The starting design was a nanobody of 122 residues, seated against the helices of a helix-turn-helix conjugative transposon-like domain-containing protein from Eubacteriales.

Target sequence: MQKDSRKNEERLLPFETIKAATEGDVDAMDKILKHYKPYIVKLSIRTDGDKSYIDEDLRERLEAKLIAKTLEFETA

Starting design: EVQLVESGGGLVQAGGSLRLFCAASGFTFSIAMMAWLRQAPGKRREWVAMIFSEDLIIYADSVKDRFTISRDNAKNTVSLQMNSLKPEDTAIYFCAALDIESLDADDVEQHWGQGTQVTVSS

This is the structural model for those sequences.
């Protein structure tokens, strides 16, 4: 019986998983993420009372969405 | 309110060149991802080129080294220079945009033009 032995190094980032499935260019996708990172961070800011913080879960989901939406143009 | 209007299509002989333009309005153009796609008769729409910034551009393999995409953020235009045209480049060419400012929406907005016809005769 196979036993799940989940290790952090076995998890693929959502971006790399999408890339592998669609044959995209990982280097190009990384550059796209870096280009848009300030805008994604801005969209990920939350306010809790009198302070602001980055919602890291939201940031990761928005990064994945950016790549997925970009790849939708490549997958005709 | 968003509009993408393509122009510059026409009939050209194989080996010739053509330049397409897309005028954009109604969204924050300077940060949007802009793209050209094309659809030949009876075929699925396929991407041609995407531009994220002047220094971040990707091309489909079939047009690489023949087509050049560029953008002018002051004029809200994107263009496609098409050189060494082949009959298989015959298609309706569409300008498209991904609005980055709406990325956190449930349905991120993609916008499409109506297309411009390019016909390459042999």
């Amino acid at each position: 019986m196979q036993k799940d032995s989940r290790k952090n190094e076995e998890r693929l980032l959502p971006f790399e998983t999408i890339k592998a499935a669609t044959e995209g260019d990982v280097d190009a996708m990384d550059k796209i993420l870096k280009h848009y990172k300030p805008y994604i961070v801005k969209l990920s800011i939350r306010t809790d009372g009198d302070k602001s913080y980055i919602d890291e879960d939201l940031r990761e989901r928005l990064e994945a969405k950016l790549i997925a939406k970009t790849l939708e143009f490549e997958t005709a | 309110e968003v509009q993408l209007v393509e122009s510059g299509g026409g009939l050209v002989q194989a080996g010739g060149s053509l330049r397409l333009f897309c005028a954009a309005s109604g969204f924050t153009f300077s940060i949007a991802m802009m793209a050209w796609l094309r659809q030949a008769p009876g075929k699925r729409r396929e991407w041609v080129a995407m531009i994220f910034s002047e220094d971040l551009i990707i091309y489909a393999d079939s047009v690489k080294d023949r087509f050049t995409i560029s953008r002018d953020n002051a004029k809200n235009t994107v263009s496609l220079q098409m050189n060494s045209l082949k009959p298989e480049d015959t298609a309706i060419y569409f300008c498209a945009a991904l609005d980055i400012e709406s990325l956190d929406a449930d349905d991120v907005e993609q916008h499409w033009g109506q297309g411009t016809q390019v016909t390459v005769s042999s």

All structures and effects described here came from computation, not from experiment. Residues are numbered sequentially along each chain, not by an antibody scheme.

The binder's CDR1 lay against target Tyr36 and Tyr39, CDR2 mainly followed the target from Ala28 to Tyr36, and CDR3 covered target residues from Leu62 to Phe73. Binder framework residues Leu37, Trp47 and Trp112 gathered around target Phe73. Each trial made substitutions in the best binder so far, called the baseline.

Trial 1 made p.Ile31Val in CDR1, where isoleucine touched target Tyr39 and formed a backbone hydrogen bond to target Tyr36. With valine, the binder was predicted to hold the target about as firmly. Both contacts persisted, suggesting that the extra methyl group contributed little. The baseline kept isoleucine.

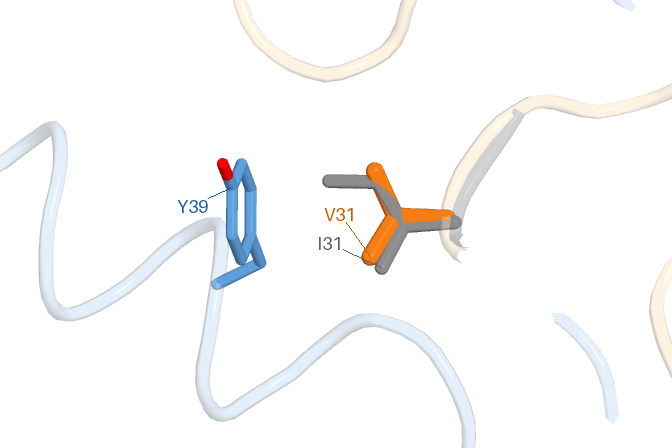
The substitution p.Ile31Val beside target Tyr39, with the old side chain gray, the new one orange and the target blue. Dashes in these pictures mark polar contacts in a single prediction; only those that persist from model to model count as bonds in the text.

Trial 2 made p.Leu98Phe in CDR3, replacing a leucine that rested on target Lys69. Predicted affinity slipped, and leucine stayed. The variant could not be placed reliably on the target, perhaps because a rigid ring needed more room than the site offered.

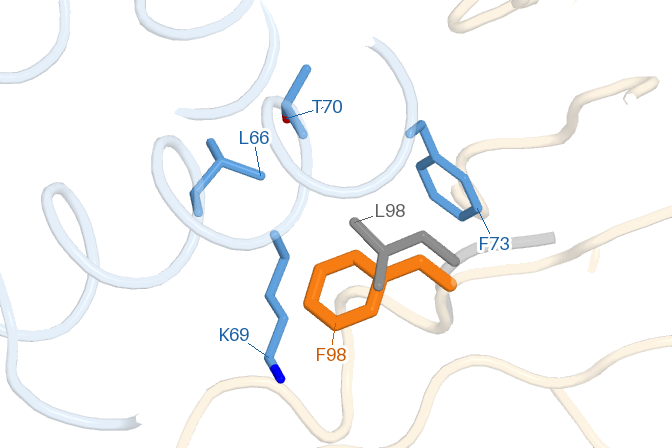
Binder p.Leu98Phe with target Leu66, Lys69, Thr70 and Phe73.

Trial 3 combined p.Ser53Met + p.Leu103Glu. Ser53 in CDR2 only grazed target His35, while Leu103 in CDR3 lay against target Leu62, Lys65 and Leu66. The predicted outcome was a large loss of affinity, with no dependable bound arrangement, and the pair was dropped. Burying a carboxylate in a nonpolar patch was a plausible cause, although neither substitution was tested alone.

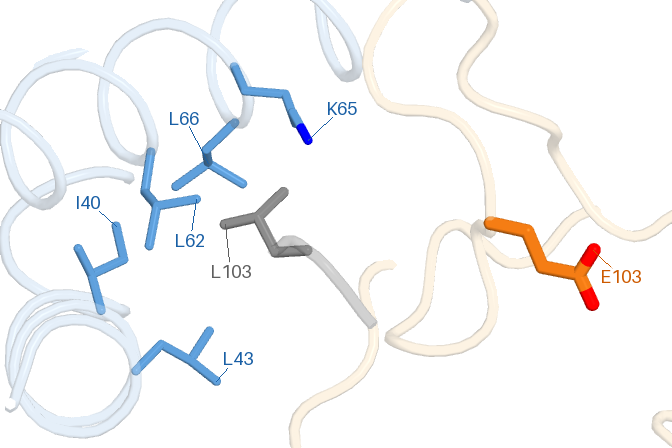
Binder p.Leu103Glu, laid onto the earlier design's pose, with target Ile40, Leu43, Leu62, Lys65 and Leu66.

Trial 4 paired p.Leu56Met + p.Gln110Tyr. Leu56 in CDR2 touched target Lys31, Ile32 and His35; Gln110 in CDR3 hydrogen-bonded to target Glu72 and touched Phe73. The modelled binder held the target about as firmly, so the baseline stood. Methionine kept leucine's partners, while tyrosine met target Lys69, Glu72 and Phe73 and hydrogen-bonded to the Lys69 backbone. The two effects could have been individually small or could have cancelled.

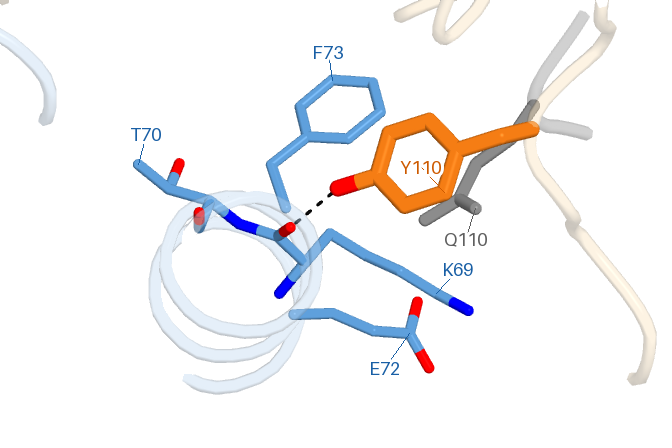
Binder p.Gln110Tyr with target Lys69, Thr70, Glu72 and Phe73.

Trial 5 made p.Leu98Tyr, again replacing the leucine against target Lys69. In silico, affinity fell sharply, and the substitution was discarded. No reliable complex emerged; as with phenylalanine, aromatic bulk was the likely difficulty.

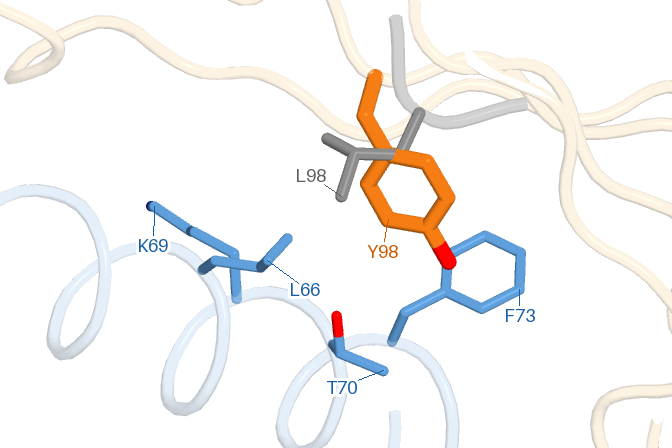
Binder p.Leu98Tyr with target Leu66, Lys69, Thr70 and Phe73.

Trial 6 made p.Ile58Arg in CDR2, where isoleucine touched target Ala28. With arginine, the binder was predicted to hold the target more firmly, and this became the baseline. Arginine kept that contact and formed salt bridges with target Asp25 and Glu74. Its long, positive side chain probably helped by linking two acidic residues with which a hydrocarbon could not pair.

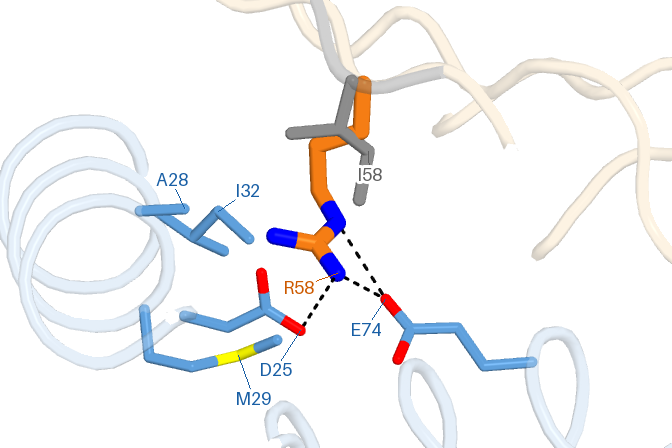
Binder p.Ile58Arg with target Asp25, Ala28, Met29 and Glu74.

Trial 7 made p.Phe52Arg in CDR2. The phenylalanine ring sat among target Ile32, Tyr36 and Thr70, and the residue made a backbone hydrogen bond to target His35. Predicted affinity dropped steeply, so phenylalanine stayed. The variant had no convincing placement, and this largely nonpolar surface probably offered little compensation for stripping water from a charged group.

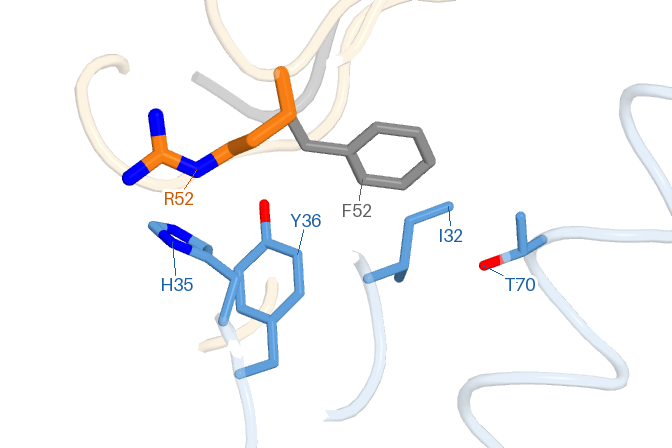
Binder p.Phe52Arg with target Ile32, His35, Tyr36 and Thr70.

Trial 8 made p.Leu103Gly, removing a side chain that in this baseline touched target Ile40, Leu62, Lys65 and Leu66. The predicted outcome was a large loss of affinity, and leucine was retained. How the variant would sit was uncertain. Glycine presumably left the hydrophobic patch uncovered and may also have loosened CDR3.

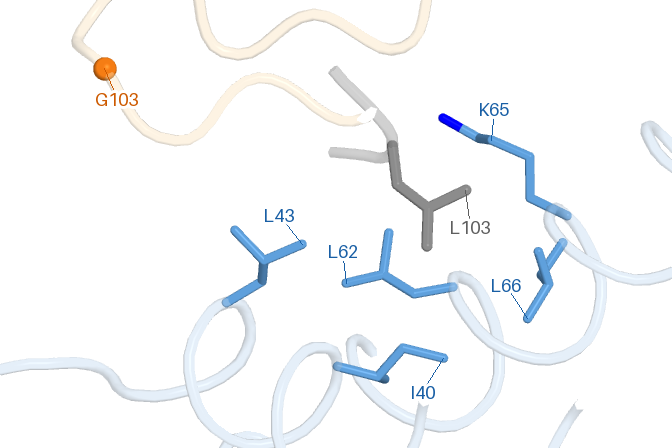
Binder p.Leu103Gly, laid onto the earlier design's pose, with target Ile40, Leu43, Leu62, Lys65 and Leu66.

Trial 9 made p.Gln110Tyr alone, replacing the glutamine that bonded to target Glu72 and touched Phe73. In silico, affinity rose, and Tyr110 joined Arg58 in the baseline. The ring lay against target Lys69, Glu72 and Phe73, with a hydrogen bond to the Lys69 backbone. Among other shifts, binder Glu109 gained a salt bridge to that lysine, binder Val108 traded packing against it for a backbone hydrogen bond, and binder Arg58 reached target Met29. Fuller engagement around the lysine probably helped. In trial 4, the accompanying methionine or the absence of binder Arg58 may have hidden the benefit.

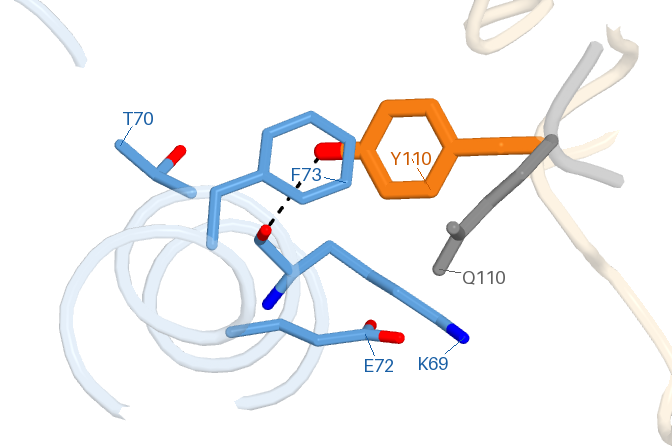
Binder p.Gln110Tyr with target Lys69, Thr70, Glu72 and Phe73.

Trial 10 combined p.Phe52Ile + p.Ala105Asp. Binder Phe52 touched target Ile32, Tyr36 and Thr70, and Ala105 in CDR3 made a backbone hydrogen bond to target Lys65. The modelled binder held on about as firmly, and neither substitution was adopted. Isoleucine met target Ile32, His35 and Tyr36, while aspartate preserved the backbone bond. Nonpolar character thus seemed to matter more than aromaticity at binder position 52.

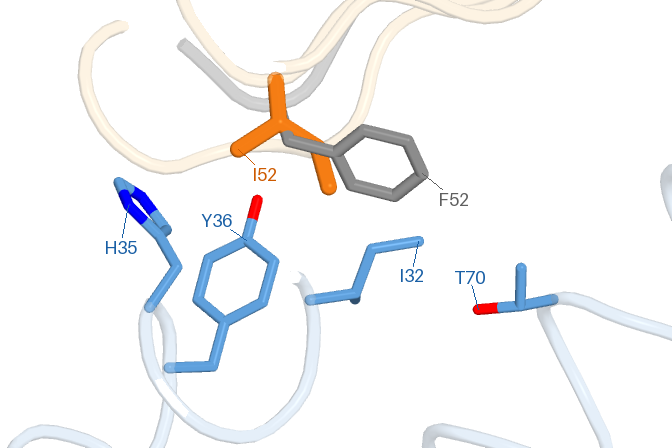
Binder p.Phe52Ile with target Ile32, His35, Tyr36 and Thr70.

Trial 11 paired p.Leu103Phe + p.Tyr110Leu, altering the leucine on the patch around target Leu62 and the tyrosine on target Lys69, Glu72 and Phe73. Predicted affinity plunged, no trustworthy complex emerged, and both were rejected. Phenylalanine may have crowded the patch, and leucine could not supply tyrosine's hydrogen bond, but their contributions could not be separated.

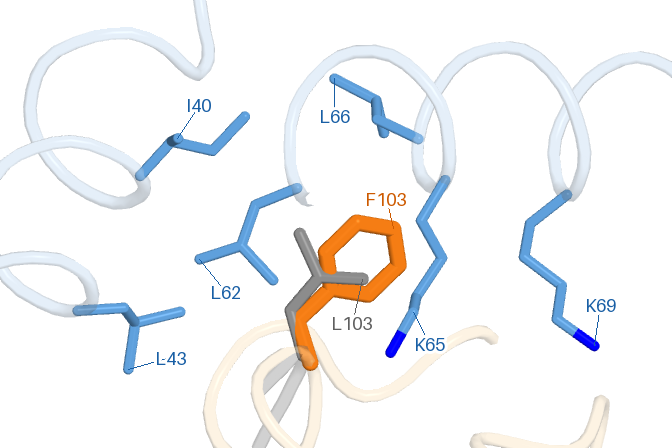
Binder p.Leu103Phe with target Ile40, Leu43, Leu62, Lys65 and Leu66.

Trial 12 made p.Leu98Arg at the contact with target Lys69. The predicted outcome was a large loss of affinity, leaving the baseline unchanged. The binding geometry was unresolved. Like the two aromatics, arginine was probably too large, and repulsion from the lysine may have added to the cost.

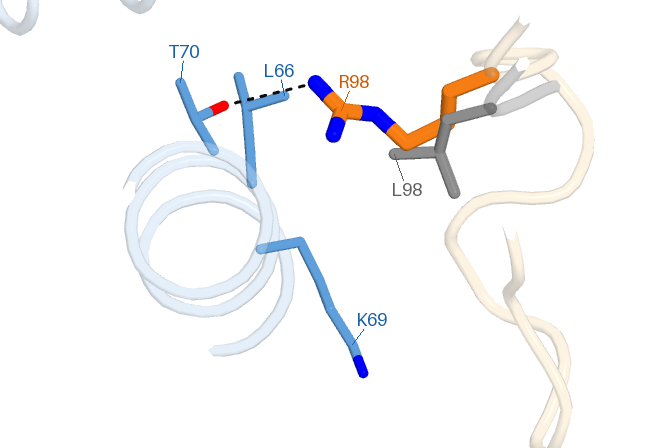
Binder p.Leu98Arg with target Leu66, Lys69 and Thr70.

Trial 13 made p.Asp104Leu in CDR3, where aspartate touched target Leu62. In silico, affinity fell, and aspartate stayed. Leucine reached target Leu43 as well as Leu62, but amid other gains and losses, binder Leu98 left target Lys69 and binder Leu103 left target Ile40. The added contact may have come at the expense of the loop's overall fit.

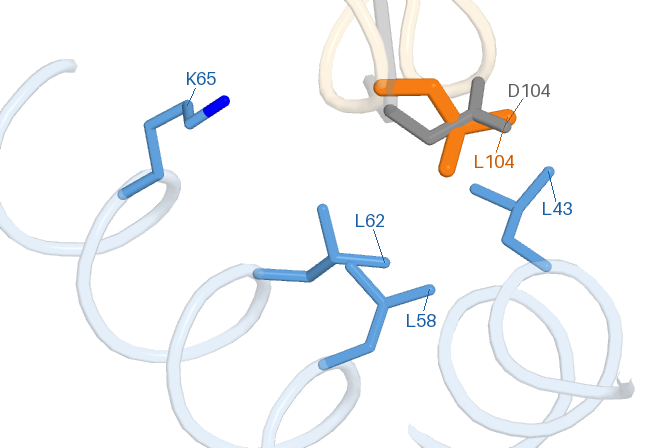
Binder p.Asp104Leu with target Leu43, Leu58, Leu62 and Lys65.

Trial 14 combined p.Leu56Ile + p.Ile100Leu. Binder Leu56 touched target Lys31, Ile32 and His35, and Ile100 in CDR3 touched target Tyr36. With this pair, the binder was predicted to hold the target far less firmly, and neither was kept. Binder Leu100 still met Tyr36, but Ile56 missed target Lys31, and binder Phe52 lost its backbone bond to target His35. Altered branching may have disturbed a close fit at either site.

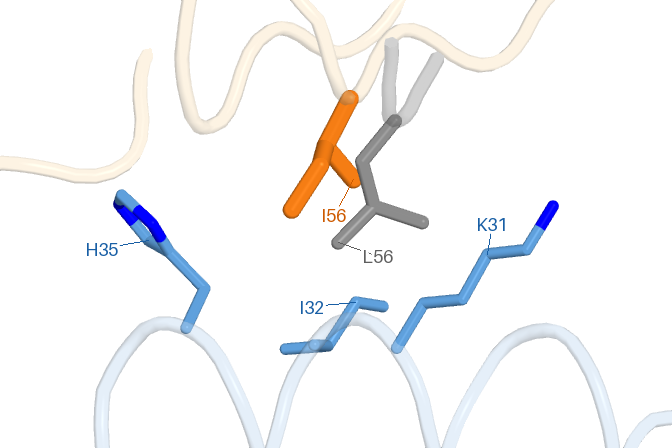
Binder p.Leu56Ile with target Lys31, Ile32 and His35.

Trial 15 made p.Glu101Ile in CDR3, where glutamate only brushed target Leu43. Predicted affinity dropped steeply, so glutamate remained. Isoleucine was equally peripheral, and the small contact shifts elsewhere did not explain the result.

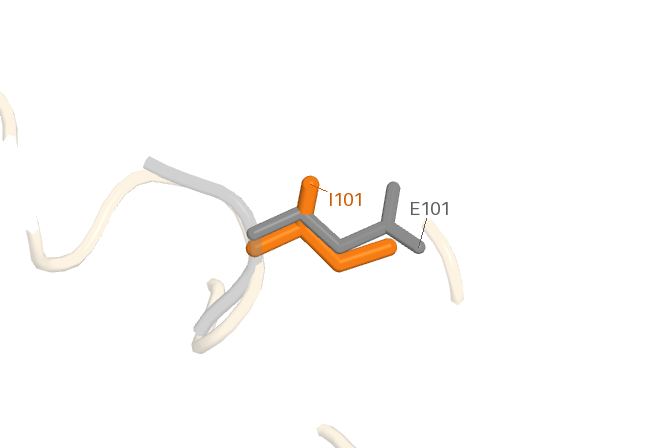
Binder p.Glu101Ile, with no target residue near enough to draw.

Trial 16 paired p.Met33Ile + p.Ser53Ala. Met33 in CDR1 by then rested on target Thr70, while binder Ser53 scarcely reached target His35. The predicted outcome was a gain of affinity, and both entered the baseline. Isoleucine lay against target Tyr36, alanine remained marginal, and binder Phe52 lost its backbone bond to target His35, so that bond seemed dispensable. Packing against the tyrosine may have helped, but neither substitution could be credited alone.

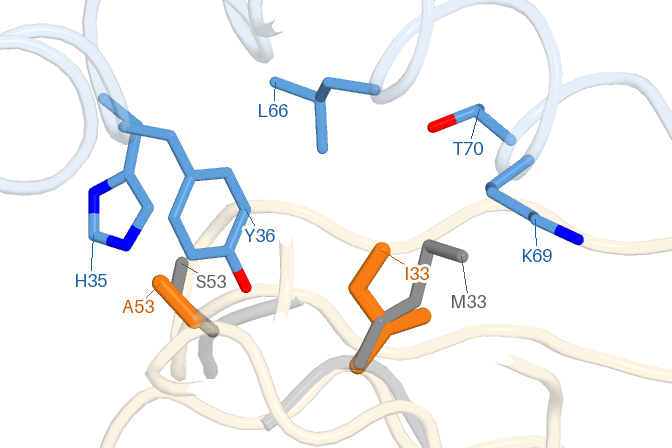
Binder p.Met33Ile + p.Ser53Ala with target His35, Tyr36, Leu66, Lys69 and Thr70.

Trial 17 made p.Leu98Tyr in the updated baseline, where leucine still touched target Lys69. In silico, affinity fell sharply, and leucine was kept. Tyrosine maintained that contact, but binder Val108 lost its interactions with target Lys65 and Lys69, and binder Arg58 lost its salt bridge to target Asp25. Accommodating the ring apparently disturbed other parts of the interface.

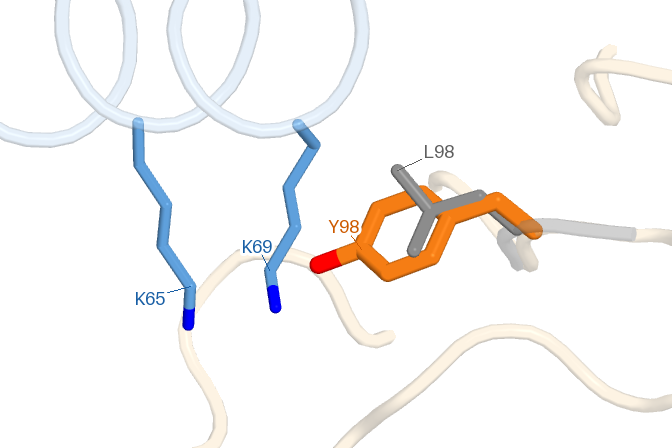
Binder p.Leu98Tyr with target Lys65 and Lys69.

Trial 18 made p.Asp104Leu in the same baseline, replacing the aspartate against target Leu62. With leucine, the modelled binder held the target less firmly, and the baseline stood. Leucine again added target Leu43, while binder Leu103 lost target Leu62 and binder Tyr110 lost target Glu72. As in trial 13, the new packing seemed to displace established CDR3 contacts.

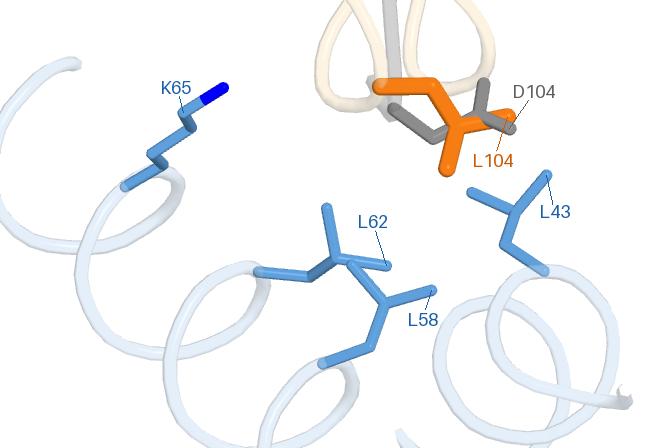
Binder p.Asp104Leu with target Leu43, Leu58, Leu62 and Lys65.

The best design overall was that of trial 16, carrying p.Met33Ile + p.Ser53Ala + p.Ile58Arg + p.Gln110Tyr. It ranked far above the start in the predictions, although its interface was modelled with only moderate confidence.

Final design: EVQLVESGGGLVQAGGSLRLFCAASGFTFSIAIMAWLRQAPGKRREWVAMIFAEDLIRYADSVKDRFTISRDNAKNTVSLQMNSLKPEDTAIYFCAALDIESLDADDVEYHWGQGTQVTVSS

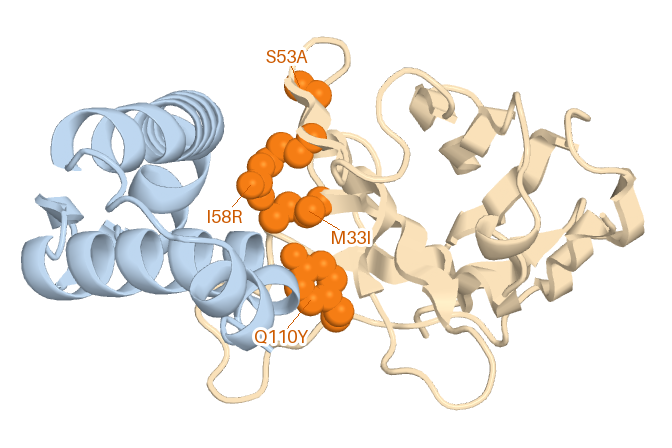
The final complex, with the target pale blue, the binder pale orange and side chains that differ from the start as orange spheres.

For this target, the predictions favored a closely fitted nonpolar interface with charge placed where it had partners. The clearest gains came from arginine at binder position 58, bridging target Asp25 and Glu74, and tyrosine at 110, lying across target Lys69, Glu72 and Phe73. Leucine was favored at binder position 98, against target Lys69, and at 103, on the patch around target Ile40 and Leu62. Binder position 52 suited a hydrophobic side chain facing target Ile32 and Tyr36, and binder Ile33 and Ala53 were favored as a pair. The framework contacts around target Phe73 persisted but were never varied.

The predictions disfavored, in the binder, aromatics or arginine at 98, arginine at 52, glycine at 103, and the hydrophobic replacements tried for Glu101 and Asp104. Glutamate or phenylalanine at 103 and altered branching at 56 and 100 also fared poorly, though only tested in pairs. Preserving the fit of CDR3 appeared to matter more than adding hydrophobic surface to it.